The target, a single-stranded DNA-binding protein from Synechococcales: MTASITLVGRAATPLAAVFYESGSVRVTFAVTINRRRFGGPSEPFFLELWGKPAQRAHDEVQLGALIGVVGDLRMQDGKPWILVDRLEVLCAPCSDAAEVA

The starting antibody Fv, heavy and light variable domains: VH: EVQLVESGGGLVQPGGSLRLSCAASGFDLSLFAIHWVRQAPGKGLEWVAYIWLVFDYTYYADSVKGRFTISADTSKNTAYLQMNSLRAEDTAVYYCARVAELGLILDDGGLGFAYWGQGTLVTVSS VL: DIQMTQSPSSLSASVGDRVTITCRASQSIDDDLAWYQQKPGKAPKLLIYSASSLQSGVPSRFSGSRSGTDFTLTISSLQPEDFATYYCQQDYDDSLTFGQGTKVEIK

Modelled complex:
Amino acid sequence: MTASITLVGRAATPLAAVFYESGSVRVTFAVTINRRRFGGPSEPFFLELWGKPAQRAHDEVQLGALIGVVGDLRMQDGKPWILVDRLEVLCAPCSDAAEVA
Amino acid sequence: EVQLVESGGGLVQPGGSLRLSCAASGFDLSLFAIHWVRQAPGKGLEWVAYIWLVFDYTYYADSVKGRFTISADTSKNTAYLQMNSLRAEDTAVYYCARVAELGLILDDGGLGFAYWGQGTLVTVSS
Amino acid sequence: DIQMTQSPSSLSASVGDRVTITCRASQSIDDDLAWYQQKPGKAPKLLIYSASSLQSGVPSRFSGSRSGTDFTLTISSLQPEDFATYYCQQDYDDSLTFGQGTKVEIK
Repeated sequence: MTASITLVGRAATPLAAVFYESGSVRVTFAVTINRRRFGGPSEPFFLELWGKPAQRAHDEVQLGALIGVVGDLRMQDGKPWILVDRLEVLCAPCSDAAEVA
Repeated sequence: EVQLVESGGGLVQPGGSLRLSCAASGFDLSLFAIHWVRQAPGKGLEWVAYIWLVFDYTYYADSVKGRFTISADTSKNTAYLQMNSLRAEDTAVYYCARVAELGLILDDGGLGFAYWGQGTLVTVSS
Repeated sequence: DIQMTQSPSSLSASVGDRVTITCRASQSIDDDLAWYQQKPGKAPKLLIYSASSLQSGVPSRFSGSRSGTDFTLTISSLQPEDFATYYCQQDYDDSLTFGQGTKVEIK
């Protein structure tokens, strides 16, 4: 069972890409959101991307970039995972994230 | 179909304990914040607590902090409100509630509760 | 906690009237406000979310607006089924709060 989710957050880890013999590309990384609730920045969402979205993420997403994500949220091995349908880079990483507030 | 069903209400003496259940169907309870909201007879709505399992978050209203504990069991898709040291002012209908599936769920407030159970009555009386 | 001061506490109106209910937040809460309708013996029903967005299935005579920390629910032409109690609710913080409610009665 899954739930549709749209979020805006910052890339919190480097992107890990795996290239398969089939020609498929899988990209994984984490994103955090800045929020007032839940004690501020908290546990990351783990993103899984395949194919076109994975290639775009591998090419475009830098650590700390502000991104918009649309996908399906699921619990996998006790952790929140999103199977990403769409990803957009909204802003390149800021030199000082605290100043952007 | 998203549904929430509360159970476990009843009559209890002051100082007693009671556990409420919120059984969820049509969605994975662990992915959404599940809220408890209560309404004393003839009074307004009062938020009580929420749990958001996927983030291991719980928060409580000051009026119940230290006396109530919210938890959930993912294998039963059910949230629980353990109420201890009950007082007369805890007498209310207790609802569980969840936001709608709107496009932007996190860090976007004011979404409101689109899904409510029918409520379960807790009466604390000598 | 963020206080939500709702006014009036009650009002009497006739079918066809324009009705306005106000909630004031004790601090800025952006658009993090919802409006509910509740009839006796029933759970609340969501009307407006994010201060001004109409929930699916809610008649267009309901609208919400914000001016600073003042939030307004408007019913443009009151219908018989609109006699109910209305609540605002903020979730800007983790400690959610409701207004005390406004009862709309037949004049």

The site on the target comprised a largely hydrophobic strand surface (A3 to V8, F45, L66, L73 to M75 and P80), a short helical stretch (R36, R37 and F38), and loop residues M1, T2, I33, R35 and S42. Numbering runs sequentially along each chain, with no antibody scheme applied. Every structure and outcome here was computed, and none was confirmed by experiment. The starting Fv, which could not be placed on the target with confidence, served as the first incumbent, the best design so far.

## Design 1

The heavy-chain G26->I + F32->R variant lost predicted affinity. Both changes lay in CDR-H1: one put a branched side chain on a flexible glycine, and the other traded an aromatic ring for a positive charge. Neither version had a reliable pose, so I could not trace the loss to a contact or to either change alone.

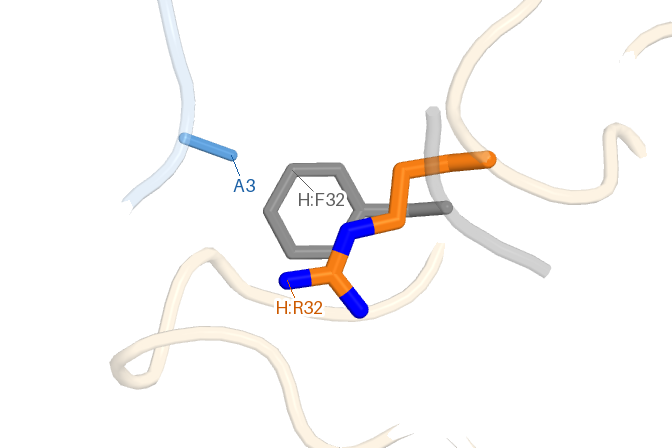
Heavy-chain F32->R with target A3, the old side chain in gray, the new one in orange and the target in blue. These views use one predicted model apiece and draw its polar contacts as dashes; the description keeps to bonds found in a majority of the models.

## Design 2

Heavy-chain S30->G + light-chain Y92->Q, placed in the incumbent, seemed unfavorable to modelled binding. CDR-H1 gave up a hydroxyl and gained backbone freedom, while CDR-L3 exchanged a ring for an amide. The pose remained too uncertain to say which mattered.

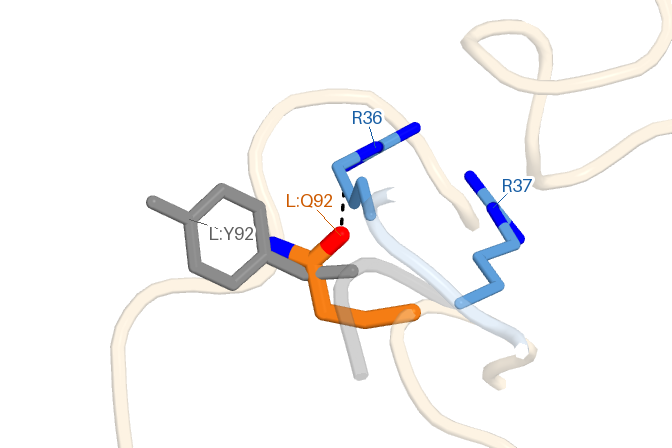
Light-chain Y92->Q with target R36 and R37.

## Design 3

For heavy-chain L31->W, the computed consequence for complex formation was a loss. Tryptophan kept this CDR-H1 position hydrophobic but made it much larger and more rigid. It may have been harder to accommodate, though there were no trustworthy contacts to show a clash.

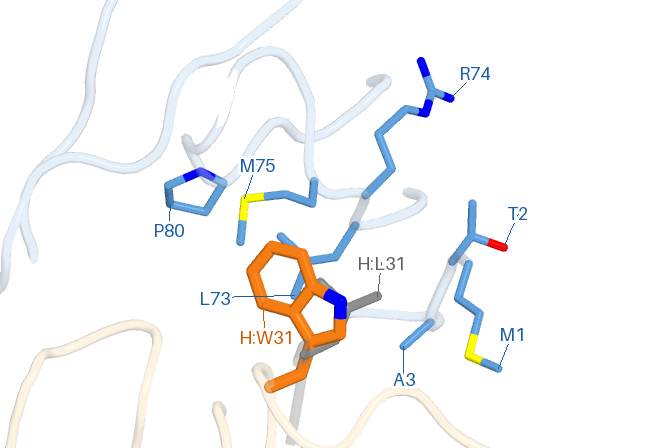
Heavy-chain L31->W with target M1, T2, A3, L73, M75 and P80.

## Design 4

The heavy-chain F55->Y variant was predicted to lose affinity. The change added only a hydroxyl to a CDR-H2 ring. Such a group is costly to bury without a hydrogen-bond partner, but with the Fv still unplaced, that explanation was conjecture.

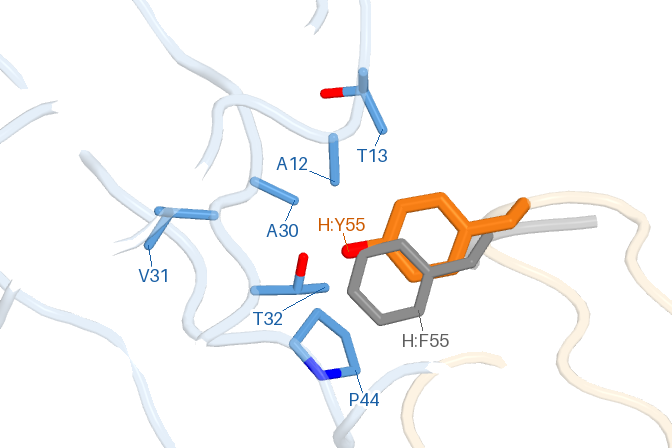
Heavy-chain F55->Y, with the old binder laid onto the new pose and target A12, T13, A30, V31, T32 and P44 drawn.

## Design 5

Introducing heavy-chain L31->F + Y57->S appeared to work against predicted binding. CDR-H1 gained a ring and CDR-H2 lost one, and no dependable pose emerged. Both aromatic replacements of L31 had now fared worse, although here the loss of Y57 could equally have been responsible.

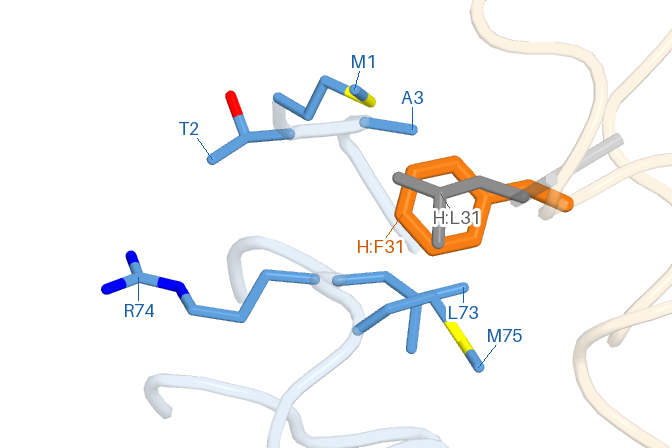
Heavy-chain L31->F with target M1, T2, A3, L73, R74 and M75.

## Design 6

With heavy-chain W52->L + light-chain Y92->E, the modelled result for the complex was a loss. The pair removed aromatic surface from both CDR-H2 and CDR-L3. A glutamate might be expected to suit a site bearing several arginines, but it brought no evident benefit in this combination, and the docking stayed unresolved.

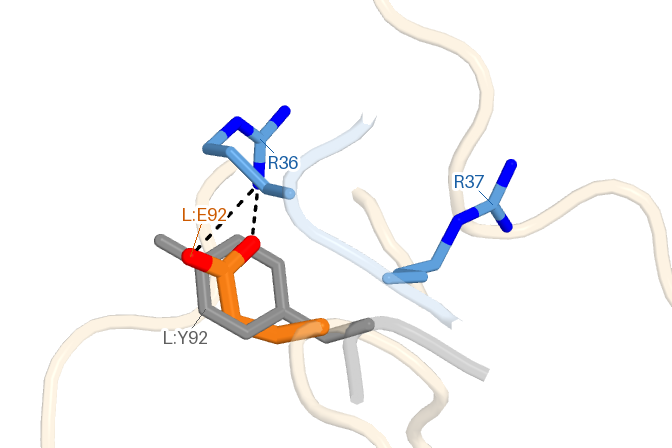
Light-chain Y92->E with target R36 and R37.

## Design 7

The heavy-chain G109->N variant had lower computed affinity. Glycine may have given CDR-H3 a flexibility or a close fit that asparagine could not match. That was an inference from chemistry alone, since neither model placed the loop credibly against the target.

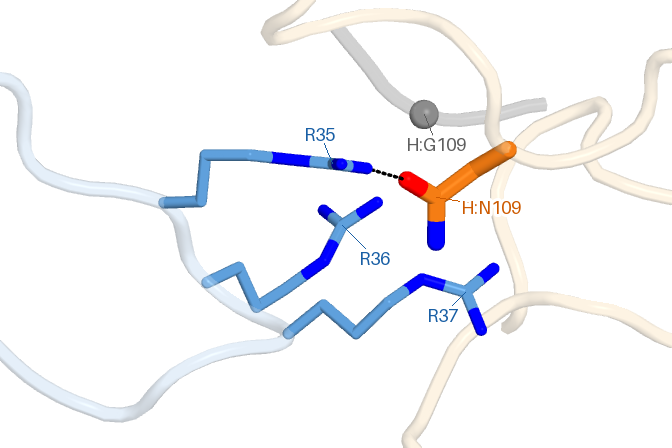
Heavy-chain G109->N with target R35, R36 and R37.

## Design 8

Heavy-chain L106->Y + light-chain D94->Y looked unfavorable to predicted binding when put into the incumbent. CDR-H3 acquired a polar-tipped ring, and CDR-L3 lost a negative charge. Losing an acid could matter against a basic site, but the changes came together and there was no settled interface to inspect.

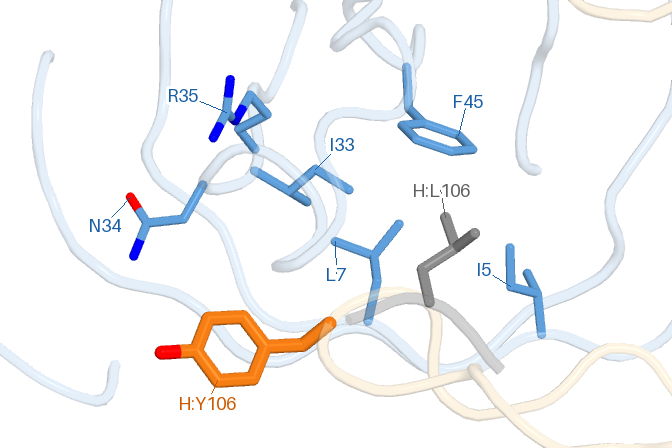
Heavy-chain L106->Y with target I5, L7, I33, N34, R35 and F45.

## Design 9

For light-chain Y92->H, the predicted effect on complex formation was about nil. Histidine kept a flat ring capable of hydrogen bonding in CDR-L3. A tie between two poorly placed models said little about what the position needed, and the starting Fv remained the incumbent.

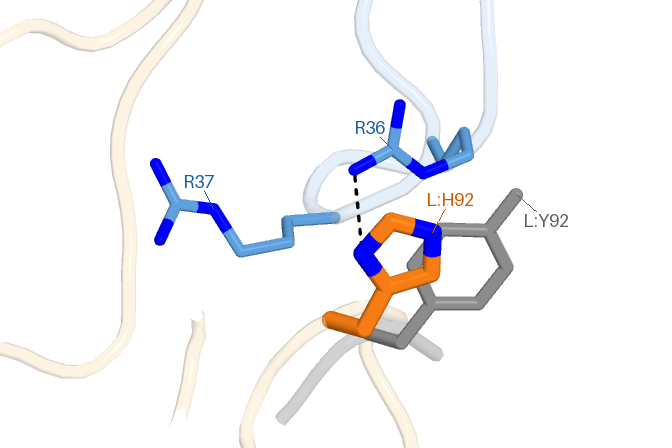
Light-chain Y92->H with target R36 and R37.

## Design 10

The heavy-chain L106->W + light-chain D94->I variant lost modelled affinity. As in design 8, a large ring in CDR-H3 came with removal of the CDR-L3 aspartate. The pose was again indeterminate, so ring size and lost charge could not be separated.

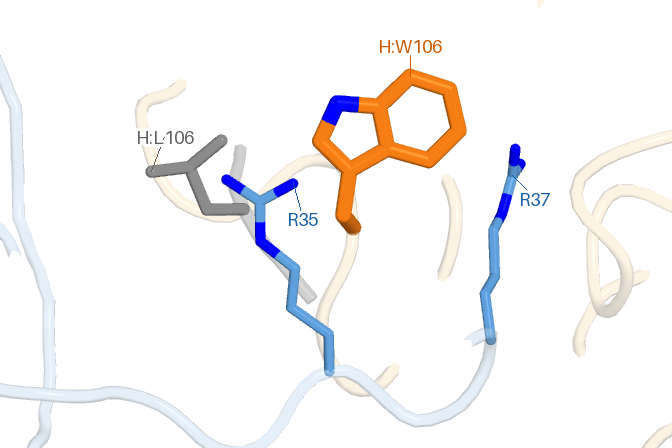
Heavy-chain L106->W, with the old binder laid onto the new pose and target R35 and R37 drawn.

## Design 11

In the incumbent, heavy-chain W52->V + light-chain D30->E seemed detrimental to computed binding. The CDR-L1 change merely lengthened an acid, whereas the CDR-H2 change removed a broad indole. Both designs that shrank W52 had fared worse, hinting that the ring was useful, but each carried a second change and neither gave a firm pose.

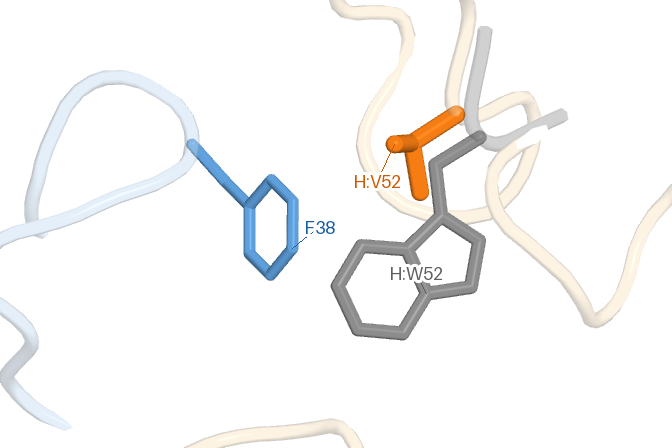
Heavy-chain W52->V with target F38.

## Design 12

For heavy-chain V54->I, the predicted consequence for complex formation was a gain. Where the valine version had no reliable placement, I54 in CDR-H2 now packed against target F45. Isoleucine keeps valine's branching and adds one carbon, and that extra reach plausibly helped seat the loop on the hydrophobic strand surface. This design became the incumbent.

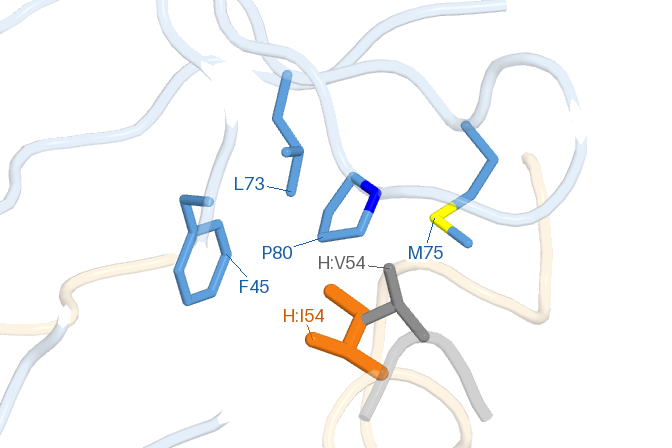
Heavy-chain V54->I with target F45, L73, M75 and P80.

## Design 13

The heavy-chain L106->A variant roughly kept its predicted affinity. In CDR-H3, L106 had packed against target N34, whereas alanine only grazed N34, R35 and R36. Meanwhile heavy-chain D108 gained a salt bridge to target R35. Either that offset the lost packing, or leucine had been contributing little against a polar asparagine. The change was not carried forward.

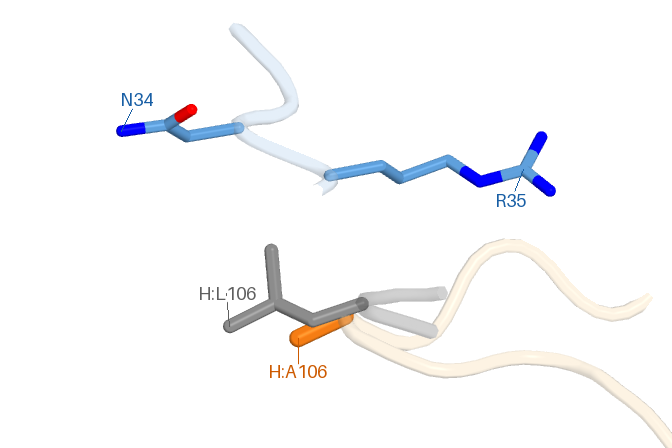
Heavy-chain L106->A with target N34 and R35.

## Design 14

Heavy-chain F32->Y + G103->V, added to the incumbent, appeared strongly favorable to modelled binding. The local contacts hardly explained it: Y32 in CDR-H1 lay against target A3 as phenylalanine had, and V103 in CDR-H3, like the glycine, only brushed target T6.

The differences were farther along CDR-H3. Heavy-chain D107 began packing against target R35, while L104 lost its contact with target I5 and L106 left target N34. The loop seemed to have resettled, perhaps because valine restricts the backbone and favors an extended conformation. Neither change was tested alone, so the credit went to the pair, and both joined V54->I in the new incumbent.

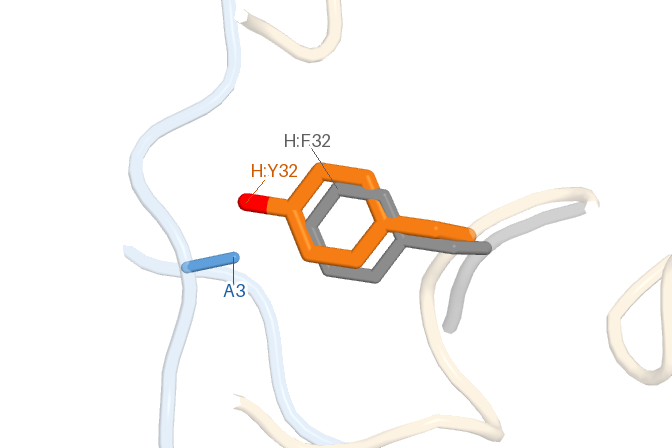
Heavy-chain F32->Y with target A3.

## Design 15

For heavy-chain L106->F, the computed effect on complex formation was a large gain. In the incumbent, L106 now rested on target V8. Phenylalanine kept that contact and also reached target L66, probably covering more of this nonpolar patch with its broad ring.

The earlier results at this position did not contradict that reading. Tyrosine and tryptophan had been tried in an unsettled Fv, each alongside loss of light-chain D94, and alanine when the side chain still faced N34. The change was kept.

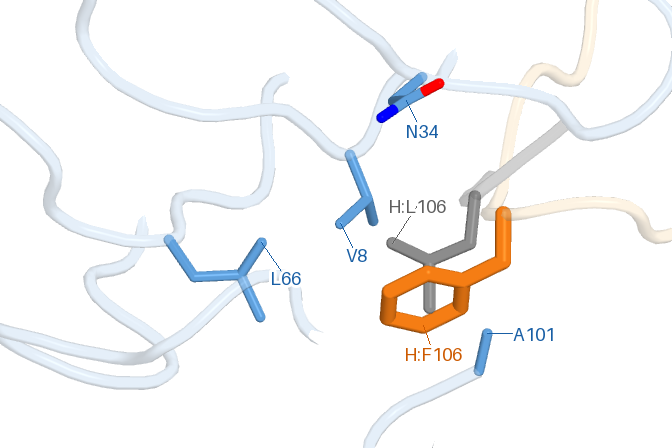
Heavy-chain L106->F with target V8, N34, L66 and A101.

## The final design and the site

The best design overall was design 15, carrying heavy-chain F32->Y + V54->I + G103->V + L106->F with the light chain unchanged. It had a confidently modelled interface and far better predicted binding than the start.

Its sequence: VH: EVQLVESGGGLVQPGGSLRLSCAASGFDLSLYAIHWVRQAPGKGLEWVAYIWLIFDYTYYADSVKGRFTISADTSKNTAYLQMNSLRAEDTAVYYCARVAELVLIFDDGGLGFAYWGQGTLVTVSS VL: DIQMTQSPSSLSASVGDRVTITCRASQSIDDDLAWYQQKPGKAPKLLIYSASSLQSGVPSRFSGSRSGTDFTLTISSLQPEDFATYYCQQDYDDSLTFGQGTKVEIK

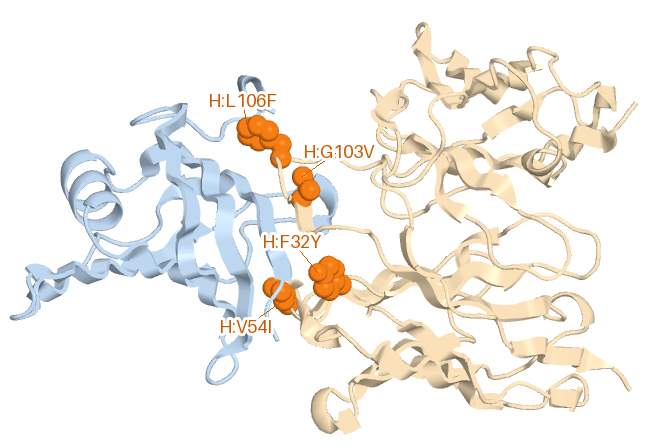
The whole final complex, with the target in pale blue, the binder in pale orange and the side chains that differ from the start as orange spheres.

The predictions favored an extended, hydrophobic CDR-H3 laid along the target's N-terminal strand. Heavy-chain L102 made backbone-to-backbone hydrogen bonds with target T6, and L104 with T6 and V8, much as a strand joins a sheet. Their side chains covered the neighboring surface, L102 on I5 and L104 on L7, I33 and F45. Heavy-chain I105 lay on T6 and V8, and position 106 did best as a phenylalanine spanning V8 and L66.

The other heavy-chain loops suited the site with aliphatic and aromatic side chains. In CDR-H2, I54 met target F45, F55 packed on I33, F38, S42 and F45, and W52 and Y57 both lay against F38. In CDR-H1, L31 fitted against target T2, L73 and M75, and Y32 covered A3.

At the basic helical stretch, the models favored acids. Heavy-chain D107 packed on target R35 and R36, forming a salt bridge with R36 and a hydrogen bond to its backbone. Light-chain D91 and D94 formed salt bridges with target R37, which also hydrogen-bonded to the backbone of light-chain D91 and Y92.

The predictions argued against tryptophan at heavy-chain 31, a hydroxyl on F55 and asparagine in place of G109. More tentatively, since these came only in pairs, they disfavored shrinking heavy-chain W52 or Y57, putting arginine at heavy-chain 32, replacing light-chain Y92 with glutamine or glutamate, and removing the charge of light-chain D94. All of those cautions arose before the pose had settled, so they carry less weight than the modelled preference for nonpolar packing along the strands with acids facing the arginines.